Mutating a nanobody against a Sphingobium HTH protein

The target was an HTH cro/C1-type domain-containing protein from Sphingobium.

Target sequence: MTRLVKSAADSDGVDDADDQELRACISFILEIIDGRKLTLRALSLACGINKSRLGRILHRNPLQRRAPQLTEIHRIFRALGISLIEASVNVEARLCEEPEHRPLFKLLARFYVDLPRSIMQAIKEIHGVDGSFFKEEWSQSLTAGVTKKMMDTVLSMLARRNSFMEL

Starting nanobody, numbered sequentially along the chain: QVQLVESGGGLVQPGGSLRLSCAASGFTFSLVEMNWYRQVPGQGLEWVTSITRGGSAYYADSVKGRFTVSRDNPKSTVSLQMNSLKPEDTGVYYCMALREYSGAKPHWGQGTQVTVSS

Every structure and effect described here was predicted, and none was measured.

1. Glu33Trp in CDR1 and Ser102Leu in CDR3 were together predicted to impair binding. In the parent, Glu33 lay at the fringe of target Arg60 and Arg65, while Ser102 made a backbone hydrogen bond with target Leu95 and rested against Glu97. The mutant could not be placed reliably on the target. Bulky hydrophobic groups may have suited these charged surroundings poorly, but their effects could not be separated.

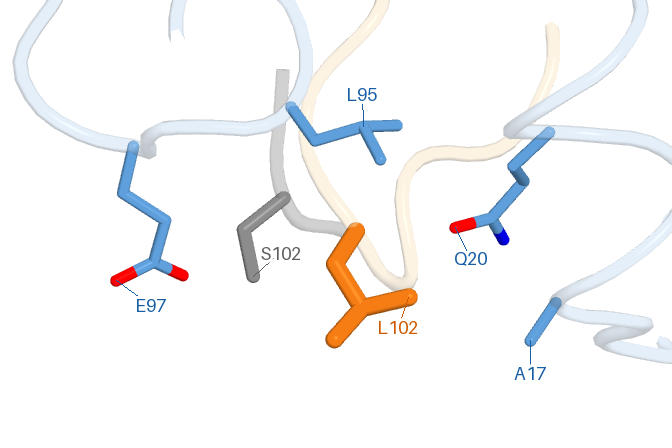
Ser102Leu, with the old side chain gray, the new one orange, and target Gln20, Leu95 and Glu97 blue. Here and below, any dashes link polar atoms that lie close in one sampled model; the text counts only contacts that most of the models share.

2. With Thr28Trp and Glu33Tyr, both in CDR1, the modelled interaction got weaker. Thr28 had leaned against target Pro99, and no dependable model showed where the new rings went. As in the first mutant, an aromatic residue replaced an acid near target Arg60 and Arg65, so lost charge complementarity was a possible cause.

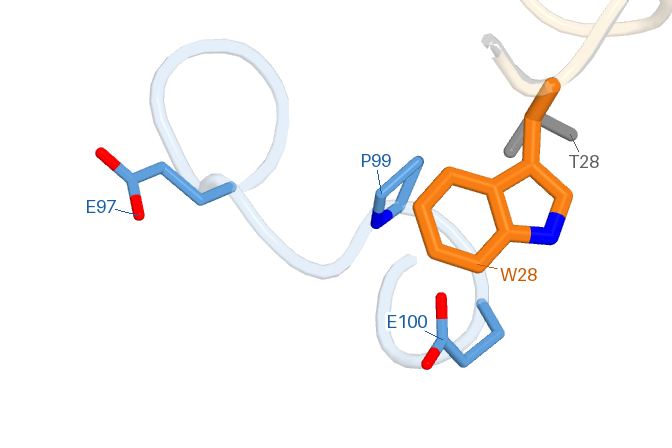
Thr28Trp, overlaid on the parent complex near target Glu97, Pro99 and Glu100.

3. The mutant carrying Arg53Ser in CDR2 and Leu98Arg in CDR3 underperformed in silico. Arg53 had formed a salt bridge with target Glu31, though close to the like charges of target Arg94 and Arg102. Leu98 had covered target Pro62. The new binding mode was uncertain, but serine cannot keep a salt bridge, and arginine is a poor match for a nonpolar proline ring.

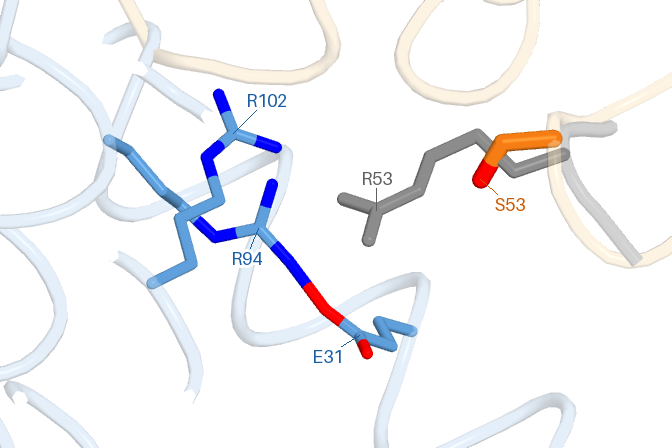
Arg53Ser, overlaid on the parent complex beside target Glu31, Arg94 and Arg102.

4. Ser102Val alone lowered predicted affinity. The serine had paired its backbone with that of target Leu95, a bond that valine could in principle also make. Branching close to the main chain may have disturbed this part of CDR3, although the mutant gave no trustworthy complex in which to check.

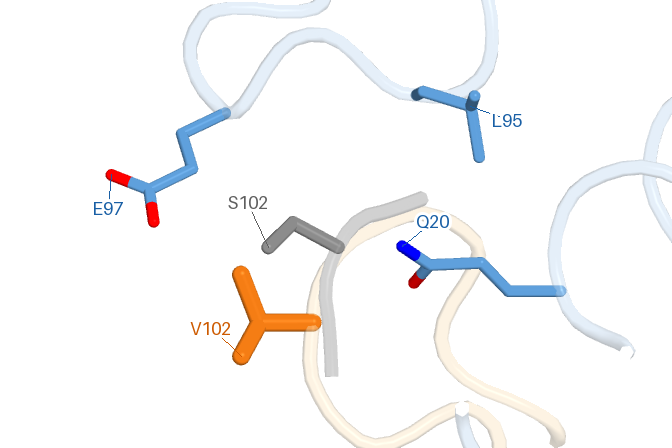
Ser102Val, superimposed on the parent complex with target Gln20, Leu95 and Glu97.

5. Thr28Gly with Glu100Asp was predicted to impair binding. The binder's Glu100, in CDR3, had hydrogen-bonded to target Ser27 and formed salt bridges with target Arg94 and Arg102. Aspartate keeps the charge with less reach, and glycine removes the side chain that met target Pro99. Either could have mattered, as the mutant's placement was unresolved. The starting design remained the parent.

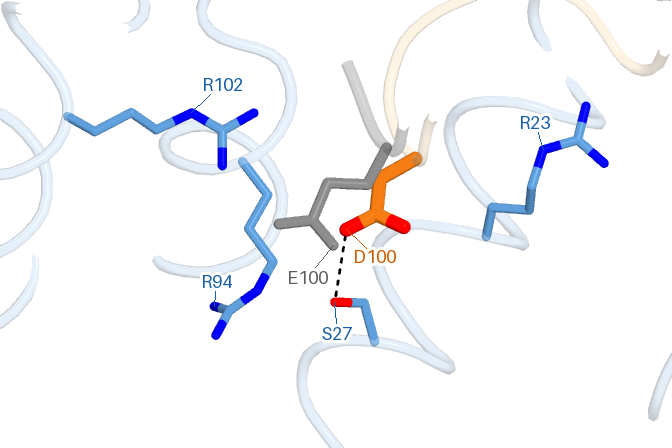
Glu100Asp among target Arg23, Ser27, Arg94 and Arg102.

6. Thr52Ser in CDR2 with Glu100Tyr was predicted to improve binding. Ser52 only grazed target Asp34, much as threonine had. Tyr100 gave up the glutamate's salt bridges and hydrogen bond, and lay against Arg23 and Ser27 on a target helix. Elsewhere, binder Tyr58 settled against target Asp34, and binder Arg99 gained a salt bridge to target Glu97. A broad ring along the helix plausibly outweighed the lost charge pairs, though neither mutation was tested alone. Both were carried forward.

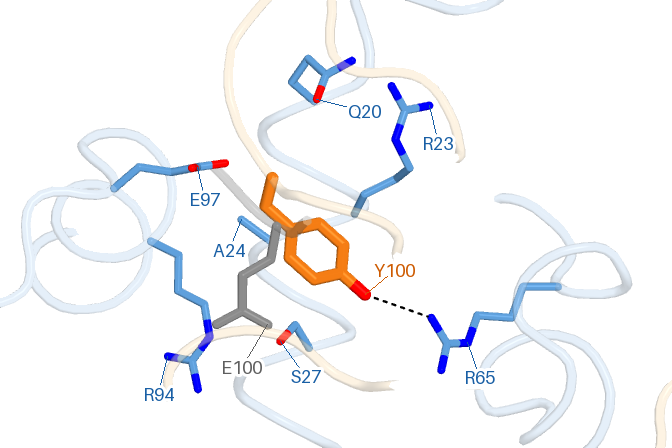
Glu100Tyr with target Arg23, Ala24, Ser27, Arg65 and Arg94.

7. Glu33Asp left predicted affinity essentially unchanged. In the new parent, Glu33 formed a salt bridge with target Arg65, whereas the shorter aspartate made no persistent contact. That bridge therefore seemed dispensable, at least while a negative charge stayed nearby. The parent kept Glu33.

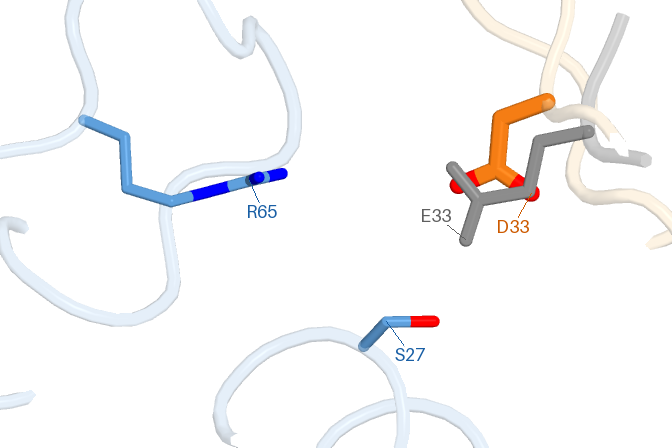
Glu33Asp near target Ser27 and Arg65.

8. Ser56Asn and Tyr58Lys, both in CDR2, made the modelled interaction much weaker. Ser56 had touched target Asp34, and Tyr58 had both hydrogen-bonded to and lain against target Asp34 and Arg60. No reliable arrangement emerged for the mutant. Lysine might complement the aspartate, but it lacks the ring and would bring positive charge toward the arginine, a possible contributor to the loss.

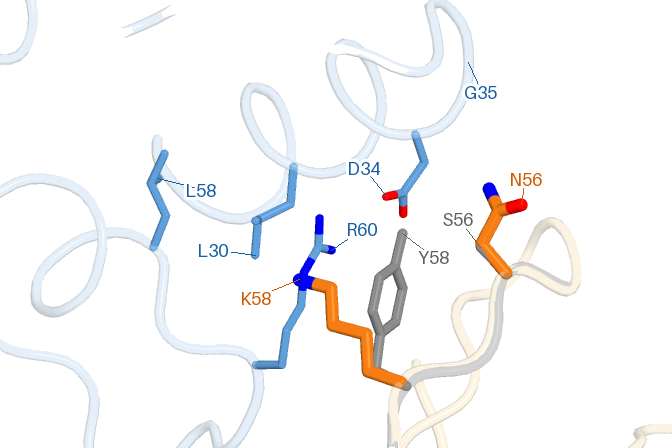
Tyr58Lys and Ser56Asn, overlaid on the parent complex near target Asp34, Gly35 and Arg60.

9. Predicted affinity was far lower with Glu33Thr. The mutation removed the acid that paired with target Arg65, and the complex could no longer be modelled with confidence. Since aspartate had been tolerated without that salt bridge, the comparison suggested that negative charge near the target's arginines mattered more than any particular bond.

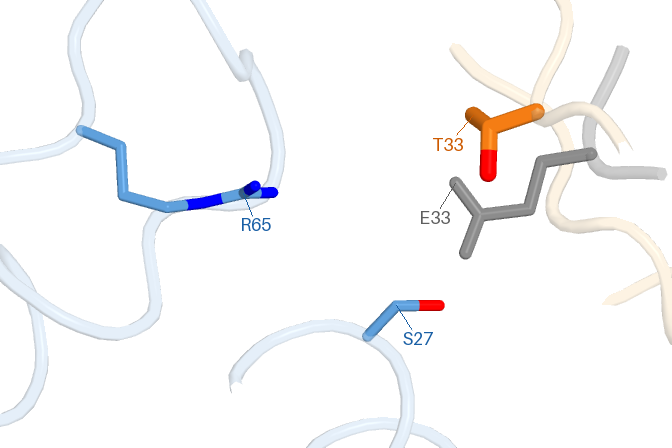
Glu33Thr beside target Ser27 and Arg65.

10. Combining Arg53Asn with Leu98Glu gave a mutant that strongly underperformed in silico. In this parent, Arg53 sat near the like charges of target Arg94 and Arg102, and Leu98 only brushed target Pro62. Those contacts did not explain so large a loss, and the mutant's own were uncertain. An acid beside the nonpolar proline may have been costly, because charged groups resist being shielded from water.

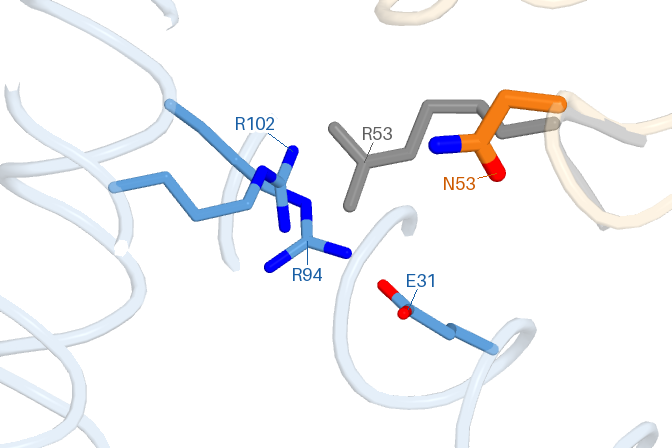
Arg53Asn, superimposed on the parent complex with target Glu31, Arg94 and Arg102.

11. Thr28Phe and Tyr58Arg were predicted to impair binding severely. They replaced the small residue next to target Pro99 and the tyrosine spanning target Asp34 and Arg60, and left no well-defined complex. As with lysine earlier, a cation at binder position 58 may have been repelled by that arginine, although a second mutation clouded the reading each time.

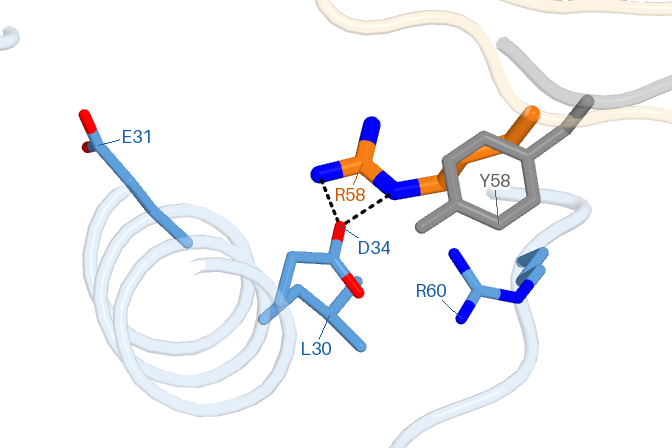
Tyr58Arg with target Leu30, Glu31, Asp34 and Arg60.

12. With Ser56Tyr and Ser102Arg, the modelled interaction got stronger. Tyr56 kept the contact with target Asp34. Binder Ser102 had by now only skimmed target Gln20, but the arginine formed salt bridges with target Glu21 and Glu92, lay against Leu95 and hydrogen-bonded to it backbone to backbone. The nanobody also shifted: its Leu98 and Trp108 gained contacts with target Pro62 and Ala9, respectively, while its Met96 left target Leu63 and its Arg99 lost the bridge to Glu97. A long cation reaching an acidic patch, which leucine and valine could not offer, was a plausible explanation, though Tyr56 may have contributed. Both mutations entered the parent.

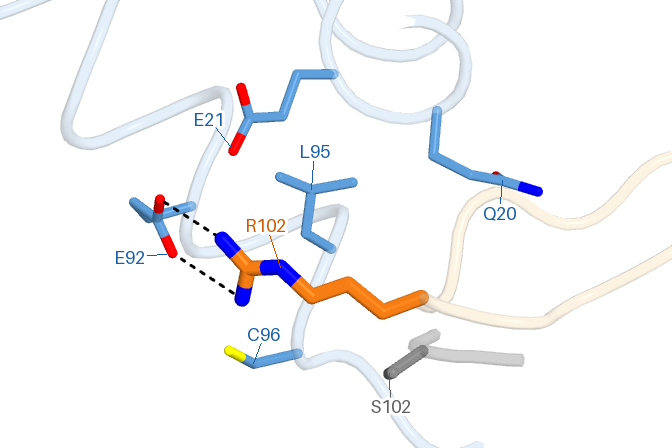
Ser102Arg among target Gln20, Glu21, Glu92 and Leu95.

13. Arg53Glu with Tyr58Trp gave much lower predicted affinity. The parent's Arg53 again paired with target Glu31, so reversing its charge risked repulsion there, whatever target Arg94 and Arg102 offered in return. Tryptophan also lacked tyrosine's hydroxyl for hydrogen bonding to target Asp34 and Arg60. Without a credible model of the mutant, both explanations remained inferences.

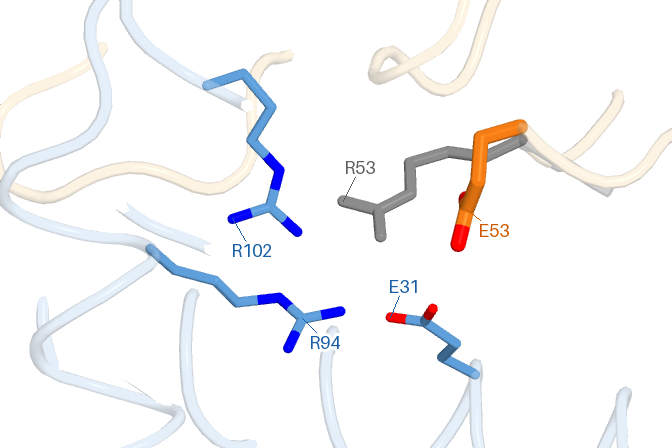
Arg53Glu, overlaid on the parent complex near target Glu31, Arg94 and Arg102.

14. Val32Ala, in CDR1, outperformed the parent in silico by a wide margin. Neither valine nor alanine made a lasting contact with the target, so the contacts did not explain the gain. The smaller side chain may have let the loop, including neighbouring Glu33, settle more favorably. This mutant became the parent.

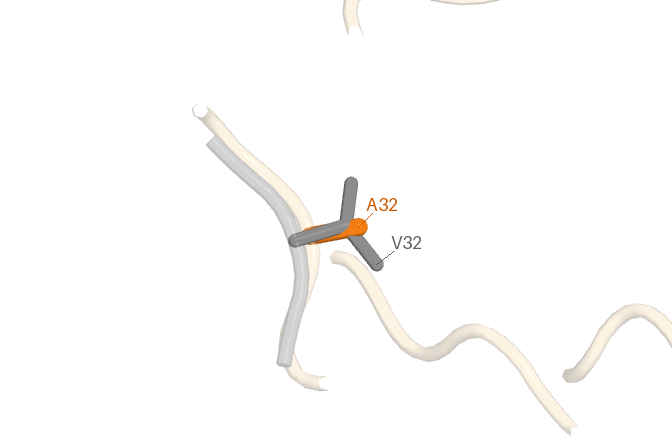
Val32Ala, with no target residue close enough to be drawn.

15. Leu98Phe made the modelled interaction far weaker. Leucine had rested on target Pro62, and phenylalanine kept that contact while also reaching target Val14 and Arg23. Touching more of the target thus did not mean a better fit. The rigid, larger ring may have crowded a space that suited leucine, which was retained.

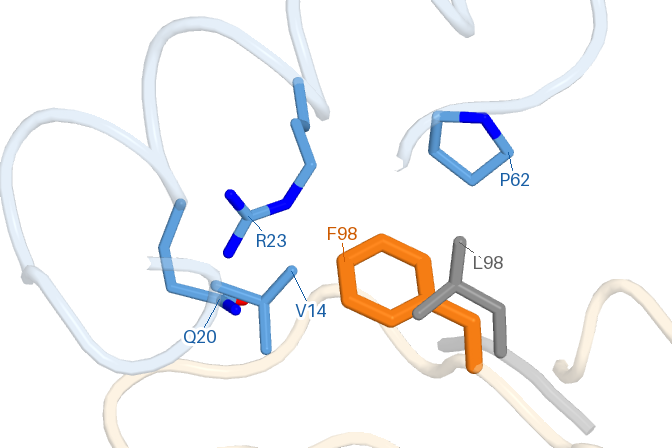
Leu98Phe with target Val14, Gln20, Arg23 and Pro62.

16. The CDR1 pair Phe27Gln and Glu33Gln lowered predicted affinity. Binder position 27 had no stable target contact before or after. Glu33 had hydrogen-bonded to target Ser27 in this parent, whereas Gln33 made only glancing contact with target Arg60 and Pro62. Binder Tyr100 also lost a hydrogen bond to target Arg65, and binder Arg102 its salt bridge to target Glu21. This fitted a preference for charge at position 33, though removing Phe27 could also have loosened the loop.

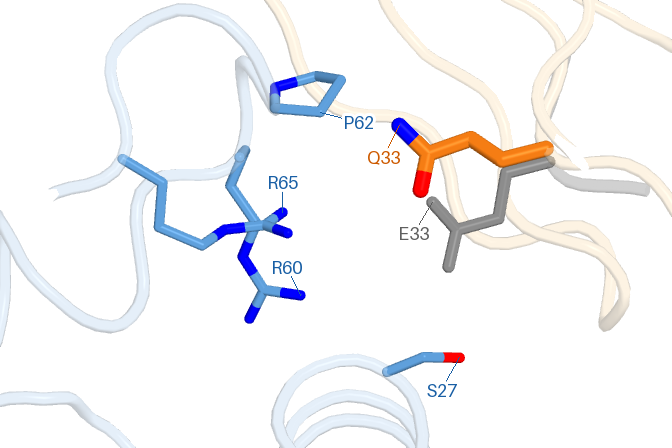
Glu33Gln near target Ser27, Arg60, Pro62 and Arg65.

17. Glu33Leu with Tyr56Phe underperformed in silico. Leu33 traded the hydrogen bond to target Ser27 for nonpolar contact with Pro62, while Phe56 met target Asp34 as tyrosine had. Binder Tyr100 gained contact with target Arg94 but lost its hydrogen bond to Arg65. With little visible change at position 56, the missing acid seemed the likelier cause, and the parent was kept.

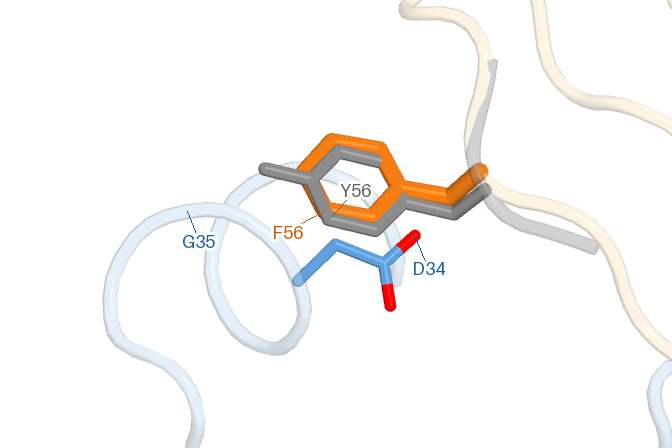
Tyr56Phe beside target Asp34 and Gly35.

The best design was mutant 14, which carried Val32Ala, Thr52Ser, Ser56Tyr, Glu100Tyr and Ser102Arg. Its predicted affinity was far higher than that of the start, and its interface was modelled with confidence.

Final sequence: QVQLVESGGGLVQPGGSLRLSCAASGFTFSLAEMNWYRQVPGQGLEWVTSISRGGYAYYADSVKGRFTVSRDNPKSTVSLQMNSLKPEDTGVYYCMALRYYRGAKPHWGQGTQVTVSS

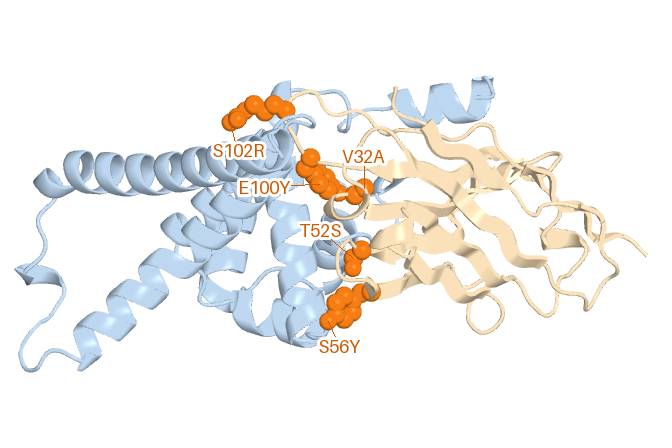
The final complex, with the target pale blue, the binder pale orange and the side chains that differ from the start as orange spheres.

In CDR3, the predictions favored leucine at 98 against target Pro62, tyrosine at 100 along target Arg23, Ala24 and Ser27, and arginine at 102 reaching target Glu21 and Glu92. The last two each arrived with a partner mutation. The backbone of binder residues 101 to 103 added hydrogen bonds to target Arg94, Leu95 and Gln20. In CDR1, the models preferred a small residue at 32 and an acid at 33. In CDR2, they favored Arg53 facing target Glu31 and Glu97, Tyr56 against target Asp34, and Tyr58 spanning target Asp34 and Arg60. The binder's framework aromatics Tyr37, Trp47 and Trp108, never varied, covered the target's N terminus and its Arg60 to Leu63 stretch.

Single mutations argued against threonine at binder position 33, phenylalanine at 98 and valine at 102. With less certainty, because the mutations came in pairs, the predictions also disfavored other neutral residues at 33, either charge at 98, and replacing Thr28, Arg53 or Tyr58.